The target is the transcription regulator PadR N-terminal domain-containing protein.

Target sequence: MNQITEMLKGVLEGCVLEIIGQGETYGYEITQKLRELGFEDVVEGTVYTITMRLEKKGYVEIRKKPSKLGPARKWYRLNEAGQIERGNFWKKWAFISEKLEFLRHQNLLSEQKGENHGGA

Starting nanobody, numbered sequentially along the chain: EVQLLESGGGEVQPGGSLRLSCAASGFTVSDYWMHWYRQAPGKQREWVSTIDTDGDLQYASSVKGRFTISRDNAKNTLYLQMSSLRAEDTAVYYCAKPPYPDIYDEPSLYWGQGTLVTVKP

A model of the two together, with the target as the first chain:
Amino acid sequence: MNQITEMLKGVLEGCVLEIIGQGETYGYEITQKLRELGFEDVVEGTVYTITMRLEKKGYVEIRKKPSKLGPARKWYRLNEAGQIERGNFWKKWAFISEKLEFLRHQNLLSEQKGENHGGA
Amino acid sequence: EVQLLESGGGEVQPGGSLRLSCAASGFTVSDYWMHWYRQAPGKQREWVSTIDTDGDLQYASSVKGRFTISRDNAKNTLYLQMSSLRAEDTAVYYCAKPPYPDIYDEPSLYWGQGTLVTVKP
Repeated sequence: MNQITEMLKGVLEGCVLEIIGQGETYGYEITQKLRELGFEDVVEGTVYTITMRLEKKGYVEIRKKPSKLGPARKWYRLNEAGQIERGNFWKKWAFISEKLEFLRHQNLLSEQKGENHGGA
Repeated sequence: EVQLLESGGGEVQPGGSLRLSCAASGFTVSDYWMHWYRQAPGKQREWVSTIDTDGDLQYASSVKGRFTISRDNAKNTLYLQMSSLRAEDTAVYYCAKPPYPDIYDEPSLYWGQGTLVTVKP
């Protein structure tokens, strides 16, 4: 869904960091894992843009591994800086999640005060 | 717009040689992993060779030692030098450009029109 992807563009880089951090992988596999998580609008072009950015930032190491039926693929793994940034992503996410839940609690309290029907 | 124009196909005797060319426009050849594929009559299209952005060369086992991929960056052209040709090399040969460098068996490859190579029995 385009709306979820737009909302989560900054988060997709963190998801890719986490996927690469869990094990050496390549762009097509990253794309499939994101789609299986529910990011159905993610295409390889989005993942390619993200992996190029991680490479430019110095967070990944790349190896070219043979394939049986086609050309070798670029395989990614996180270097030490990448593992640190993977952890930083989860710290930022925890902060954001906590503040959004606080805000939602505040809104629920306001809706409780204004609610006129208690059921059926 | 991306265009890939193959040439150099023809008929050749077993053991002969041909050089295929792929003139590219709309992009710079050296910025992408560039591929040759082939499709024999009644068969699925199969990967033949790749030159990547670092200039590293890769070949299918069936052609290794007989085919050489190269590029001329000044002419923006990809080549496939074929030698020691065999009857099983008879196919339409296609130049292919991925949308991105790390595509594997991706149906979104940009293809040329192909050039026919026939190795006479």

All structures and changes in binding described here come from prediction, not measurement.

The first mutant combines D54P and D56N in CDR2 with P101L in CDR3, and predicted binding is sharply reduced. In the starting nanobody, both aspartates form salt bridges with target K64, while P101 rests against target Y48. The mutant cannot be placed reliably, so there are no new contacts to read. Removing two negative charges around a lysine is a plausible cause, though the proline changes may also disturb the loops. The starting design remains the current lead.

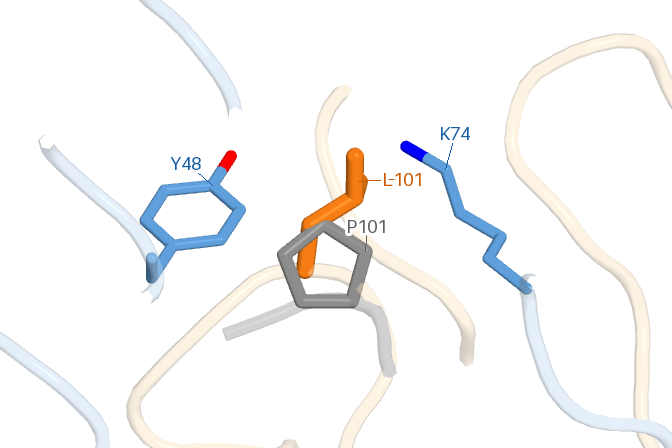
P101L near target Y48 and K74, with the mutant laid onto the earlier pose; the old side chain is gray, the new one orange and target residues blue. Each close-up shows one of several predicted models, with close polar atoms joined by dashes; the text goes by what most predictions agree on, which may be fewer bonds.

With Y100V, D102V and E106R, all in CDR3, predicted binding is essentially unchanged. Position 100 gives up target G45 and Y48 for E44. V102 keeps the aspartate's contact with target K74 and adds Y48, and R106 reaches target Y28 where the glutamate had no consistent partner. Gains and losses may be cancelling, and none of these mutations is kept.

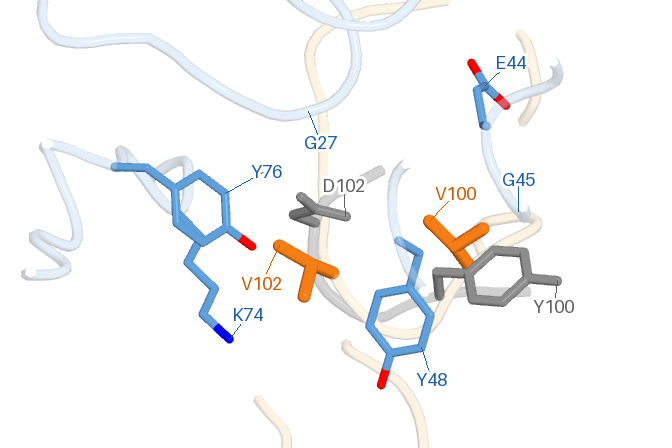
D102V and Y100V among target G27, E44, G45, Y48, K74 and Y76.

Q58D, in CDR2, is computed to be unfavorable. The glutamine lies against A72 in a target loop and hydrogen-bonds to its backbone. Aspartate is shorter and has no side-chain donor, so it may be unable to make that bond, although the mutant's pose is too uncertain to tell. Q58 stays.

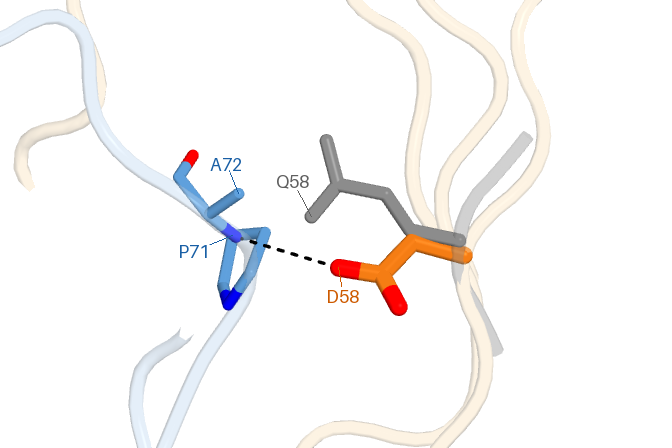
Q58D beside target P71 and A72.

Two CDR3 mutations, Y104S and P107S, together improve predicted binding. Y104 only grazes target P71 and R73, and the serine replacing it has no persistent contact. Position 107 goes from no regular partner to a glancing touch on target E44. These contacts do not explain the gain; perhaps shedding a bulky ring and a rigid proline lets the loop settle better. This mutant becomes the current lead.

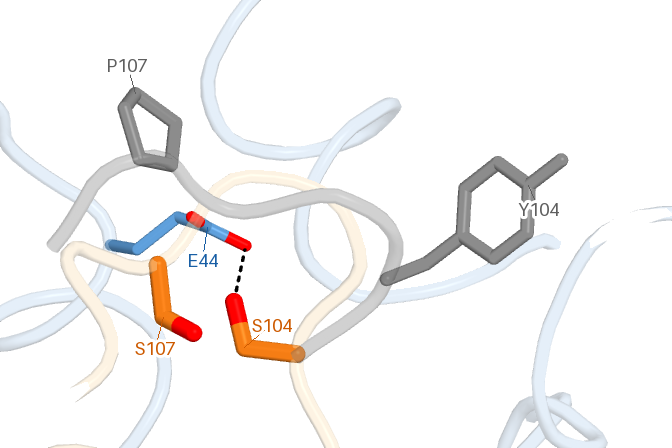
Y104S and P107S with target E44, the old binder laid onto the new pose.

Adding P99K, I103D and D105E in CDR3 gives a design that is superior by the score. Two previously idle positions now engage: K99 lies against target E44, a suitable neighbor for a positive side chain, and D103 hydrogen-bonds to the backbone of target Y28. E105 retains the aspartate's salt bridge to target R73 and, being longer, also leans on Y28. Nearby, binder Y100 trades target G45 for G27, E44 and V47, while binder H35 leaves target P71. The wider CDR3 footprint probably accounts for the gain, but no single mutation can take the credit. All three pass into the current lead.

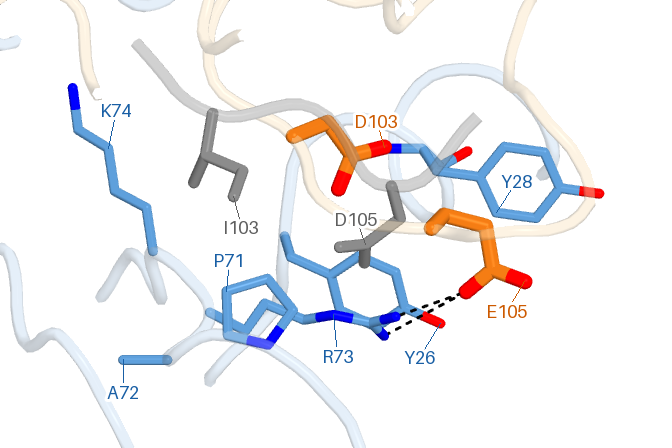
D105E and I103D with target Y26, Y28 and P71 through K74.

The CDR3 pair S104W and E105P makes the nanobody less likely to bind, by the model. In the current lead, S104 has come to rest on target P71; the tryptophan instead meets target G27 and Y48. Proline at 105 still touches target R73, but loses both the salt bridge and the Y28 contact. Binder K99 also parts from target E44, and binder Y100 from target G27. Either the lost charge pair or a reshaped loop could be responsible, and both mutations are dropped.

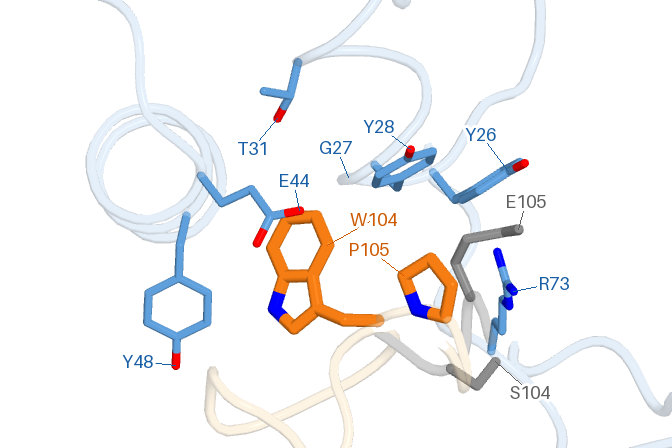
S104W and E105P amid target residues including G27, Y28, Y48 and R73.

Predicted binding is reduced by Q58I in CDR2. Isoleucine sits against target K64, P66 and A72, but cannot make the glutamine's hydrogen bond to the A72 backbone, and it leaves P71. Binder W47, in the framework, shifts too, losing target G70 and picking up P66 and A72. Taken with Q58D, this suggests that the target loop suits a long, neutral amide better than a short acid or a hydrophobe. The current lead keeps its glutamine.

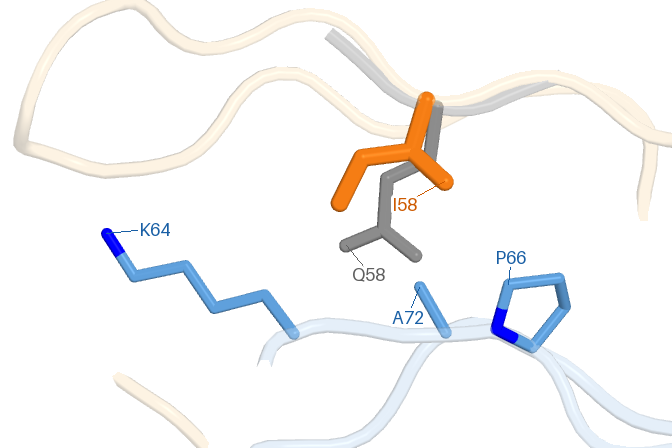
Q58I with target K64, P66 and A72, the old binder superimposed on the new pose.

S108T, in CDR3, is inferior by the score. The serine sits against target Y28, whereas the threonine only brushes target E44. Binder K99 again loses target E44, and binder Y100 slides from target G27 back to G45. A single methyl on the beta carbon seems enough to alter how the loop sits, and S108 is retained.

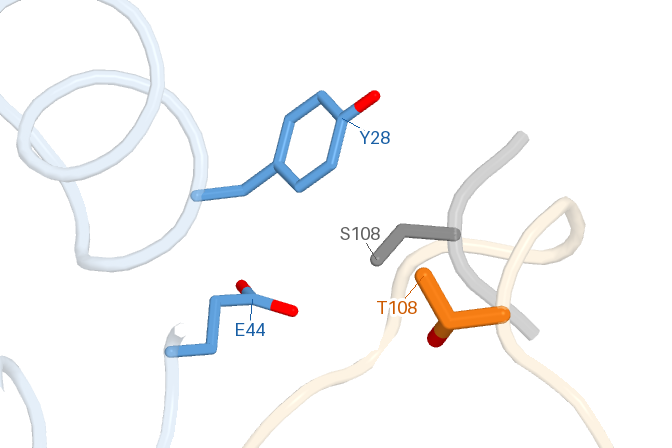
S108T near target Y28 and E44.

Next door, S107W is computed to be unfavorable. Tryptophan turns the serine's faint touch on target Y28 into real packing, which looks attractive locally. Yet binder K99 and Y100 lose their respective contacts with target E44 and G27, so accommodating the large ring may cost more elsewhere than it earns here. The current lead stands.

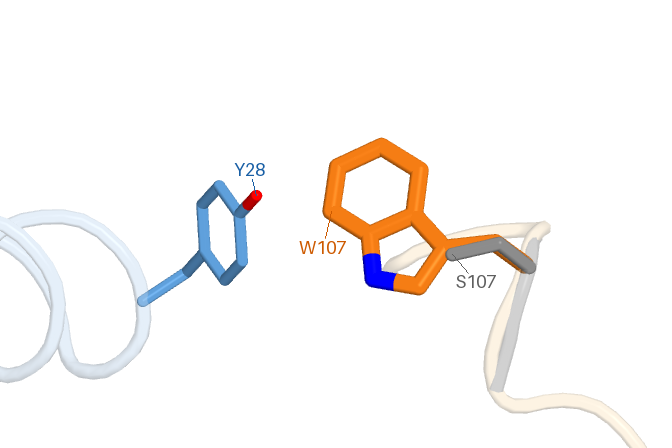
S107W and target Y28, with the old binder laid onto the new pose.

D102E, in CDR3, improves predicted binding. The aspartate in the current lead already contacts target Y48 and forms a salt bridge with target K74. Glutamate preserves both and adds a hydrogen bond to Y48, presumably thanks to its extra methylene. Binder S104 also gains a hydrogen bond to the backbone of target A72. These gains apparently outweigh the glutamate's approach to the negative target E55 and the loss of binder D103's hydrogen bond to target Y28. Here the gain can be assigned to one mutation, and E102 joins the current lead.

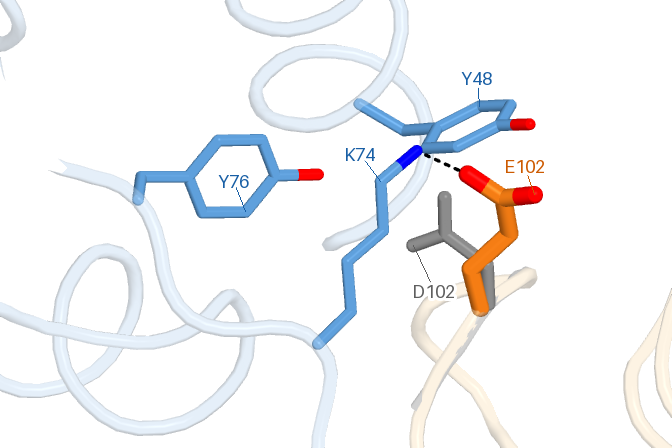
D102E with target Y48, K74 and Y76.

The CDR1 mutation W33L leaves the nanobody far less likely to bind, by the model. The broad indole spans target K64, A72, R73 and K74, where the long aliphatic stems of the basic residues offer a good surface for a flat ring. Leucine holds no lasting contact with any of them, and the binder shifts its pose, weakening the CDR3 contacts around target G27, E44 and V47. W33 looks like an anchor for the whole interface, and it stays.

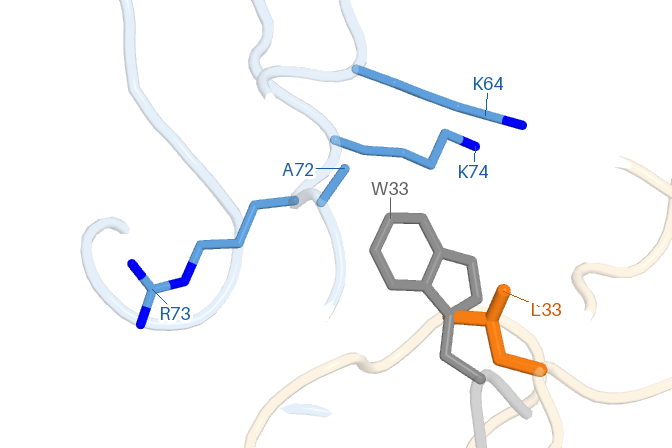
W33L facing target K64, A72, R73 and K74.

Combining L57I in CDR2 with E102D and S104Y in CDR3 is markedly inferior by the score. Position 57 has no stable target contact with either side chain. D102 keeps the salt bridge to target K74 but loses Y48, hydrogen bond included. Y104 contacts target P71 and R73, exchanging the serine's hydrogen bond to the A72 backbone for one to R73. Both CDR3 changes undo mutations from earlier successful mutants, making them the likelier culprits, though their shares cannot be separated. Nothing is carried forward.

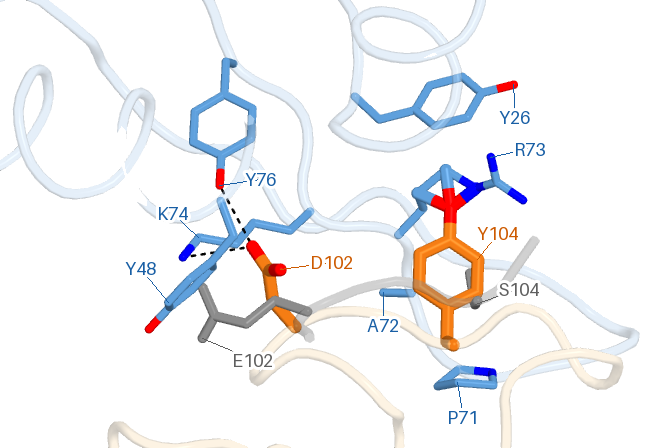
E102D and S104Y with target residues including Y48, P71, A72, R73 and K74.

For E102M with D103L, in CDR3, predicted binding is greatly reduced. Methionine still lies along target Y48 and K74, but without the glutamate's hydrogen bond or salt bridge. L103 loses the aspartate's light contacts with target Y26, Y28 and R73, and binder W33 comes away from target R73 and K74. Hydrophobic bulk appears to be a poor substitute for this pair of acids, and the current lead is retained.

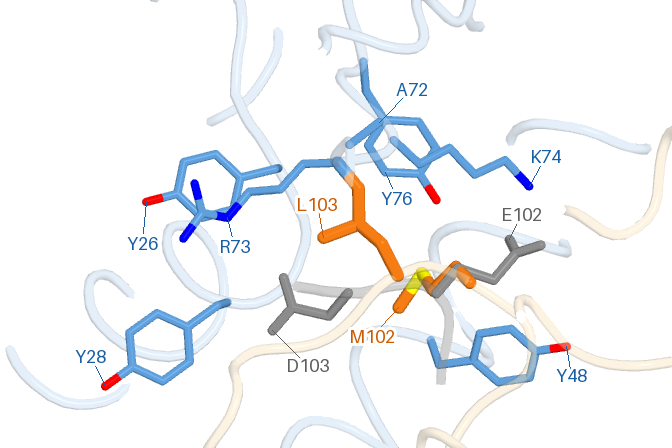
E102M and D103L with target residues including Y26, Y28, Y48, R73 and K74.

E102Q and S107Y, both in CDR3, are together computed to be strongly unfavorable. Glutamine has nearly the shape of glutamate but no charge, and it leaves target Y48 and K74 for target M52. S107, which hydrogen-bonds to target Y28 in the current lead, gives way to a tyrosine that lies against Y28 and E44 without that bond. The loss of polar interactions at either site could explain the result. Neither mutation is adopted.

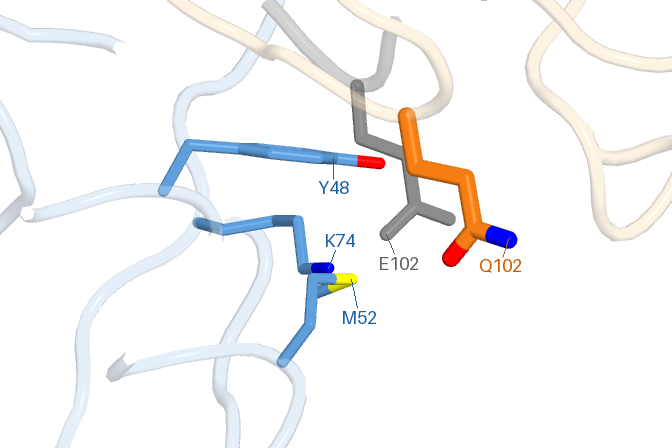
E102Q with target Y48, M52 and K74, the old binder overlaid on the new pose.

A mutant carrying D52M in CDR2 and E102T in CDR3 is much less likely to bind, by the model. Binder M52 still touches target K64, and binder T102 still touches target K74, but both salt bridges are gone. The short threonine also loses target Y48. Mere contact with these lysines probably cannot replace pairing with their charges, and the current lead holds.

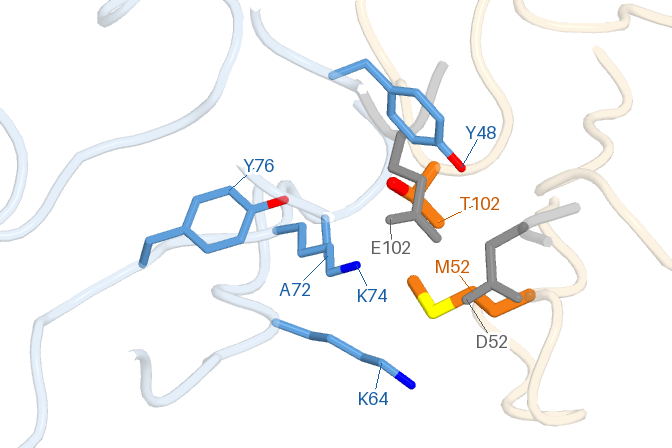
E102T and D52M with target Y48, K64, A72, K74 and Y76.

The best design overall is therefore the lead established by D102E, carrying P99K, D102E, I103D, Y104S, D105E and P107S. All six mutations lie in CDR3. Its predicted binding is greatly improved over the start, and its interface is modelled with confidence.

Final sequence: EVQLLESGGGEVQPGGSLRLSCAASGFTVSDYWMHWYRQAPGKQREWVSTIDTDGDLQYASSVKGRFTISRDNAKNTLYLQMSSLRAEDTAVYYCAKPKYPEDSEESSLYWGQGTLVTVKP

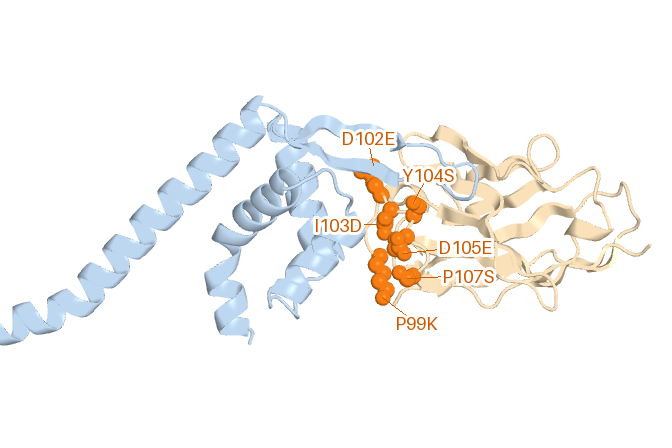
The whole final complex, with the target pale blue, the binder pale orange and the side chains that differ from the start as orange spheres.

The predictions favor a binder that meets the target's basic residues with acids arranged around a broad aromatic anchor. Binder W33 covers target K64 and A72 through K74, while binder D52 and D54 pair with K64, and binder E105 with R73. Glutamate fares best at binder position 102, where it bonds to both target K74 and Y48. Valine there is tolerated in an early triple mutant, but every mutant that gives up E102, always alongside other changes, is far inferior by the score. The target loop at G70 through A72 is held by binder W47 and by hydrogen bonds from binder Q58 and S104 to its backbone.

Against the target's helices, the favored arrangement has binder K99 on target E44, binder P101 on target Y48, and the ring of binder Y100 among target G27, E44, V47 and Y48, with hydrogen bonds to target T51 and Y76. Once established, the K99 contact disappears in every inferior mutant, so it may be a sign of a well-seated loop. Small polar serines suit binder positions 104, 107 and 108, the latter two lying beside target Y28. The predictions argue against enlarging or branching those serines, shrinking W33, replacing the amide at 58, or neutralizing the acids that form salt bridges, even when the substitute offers extra packing.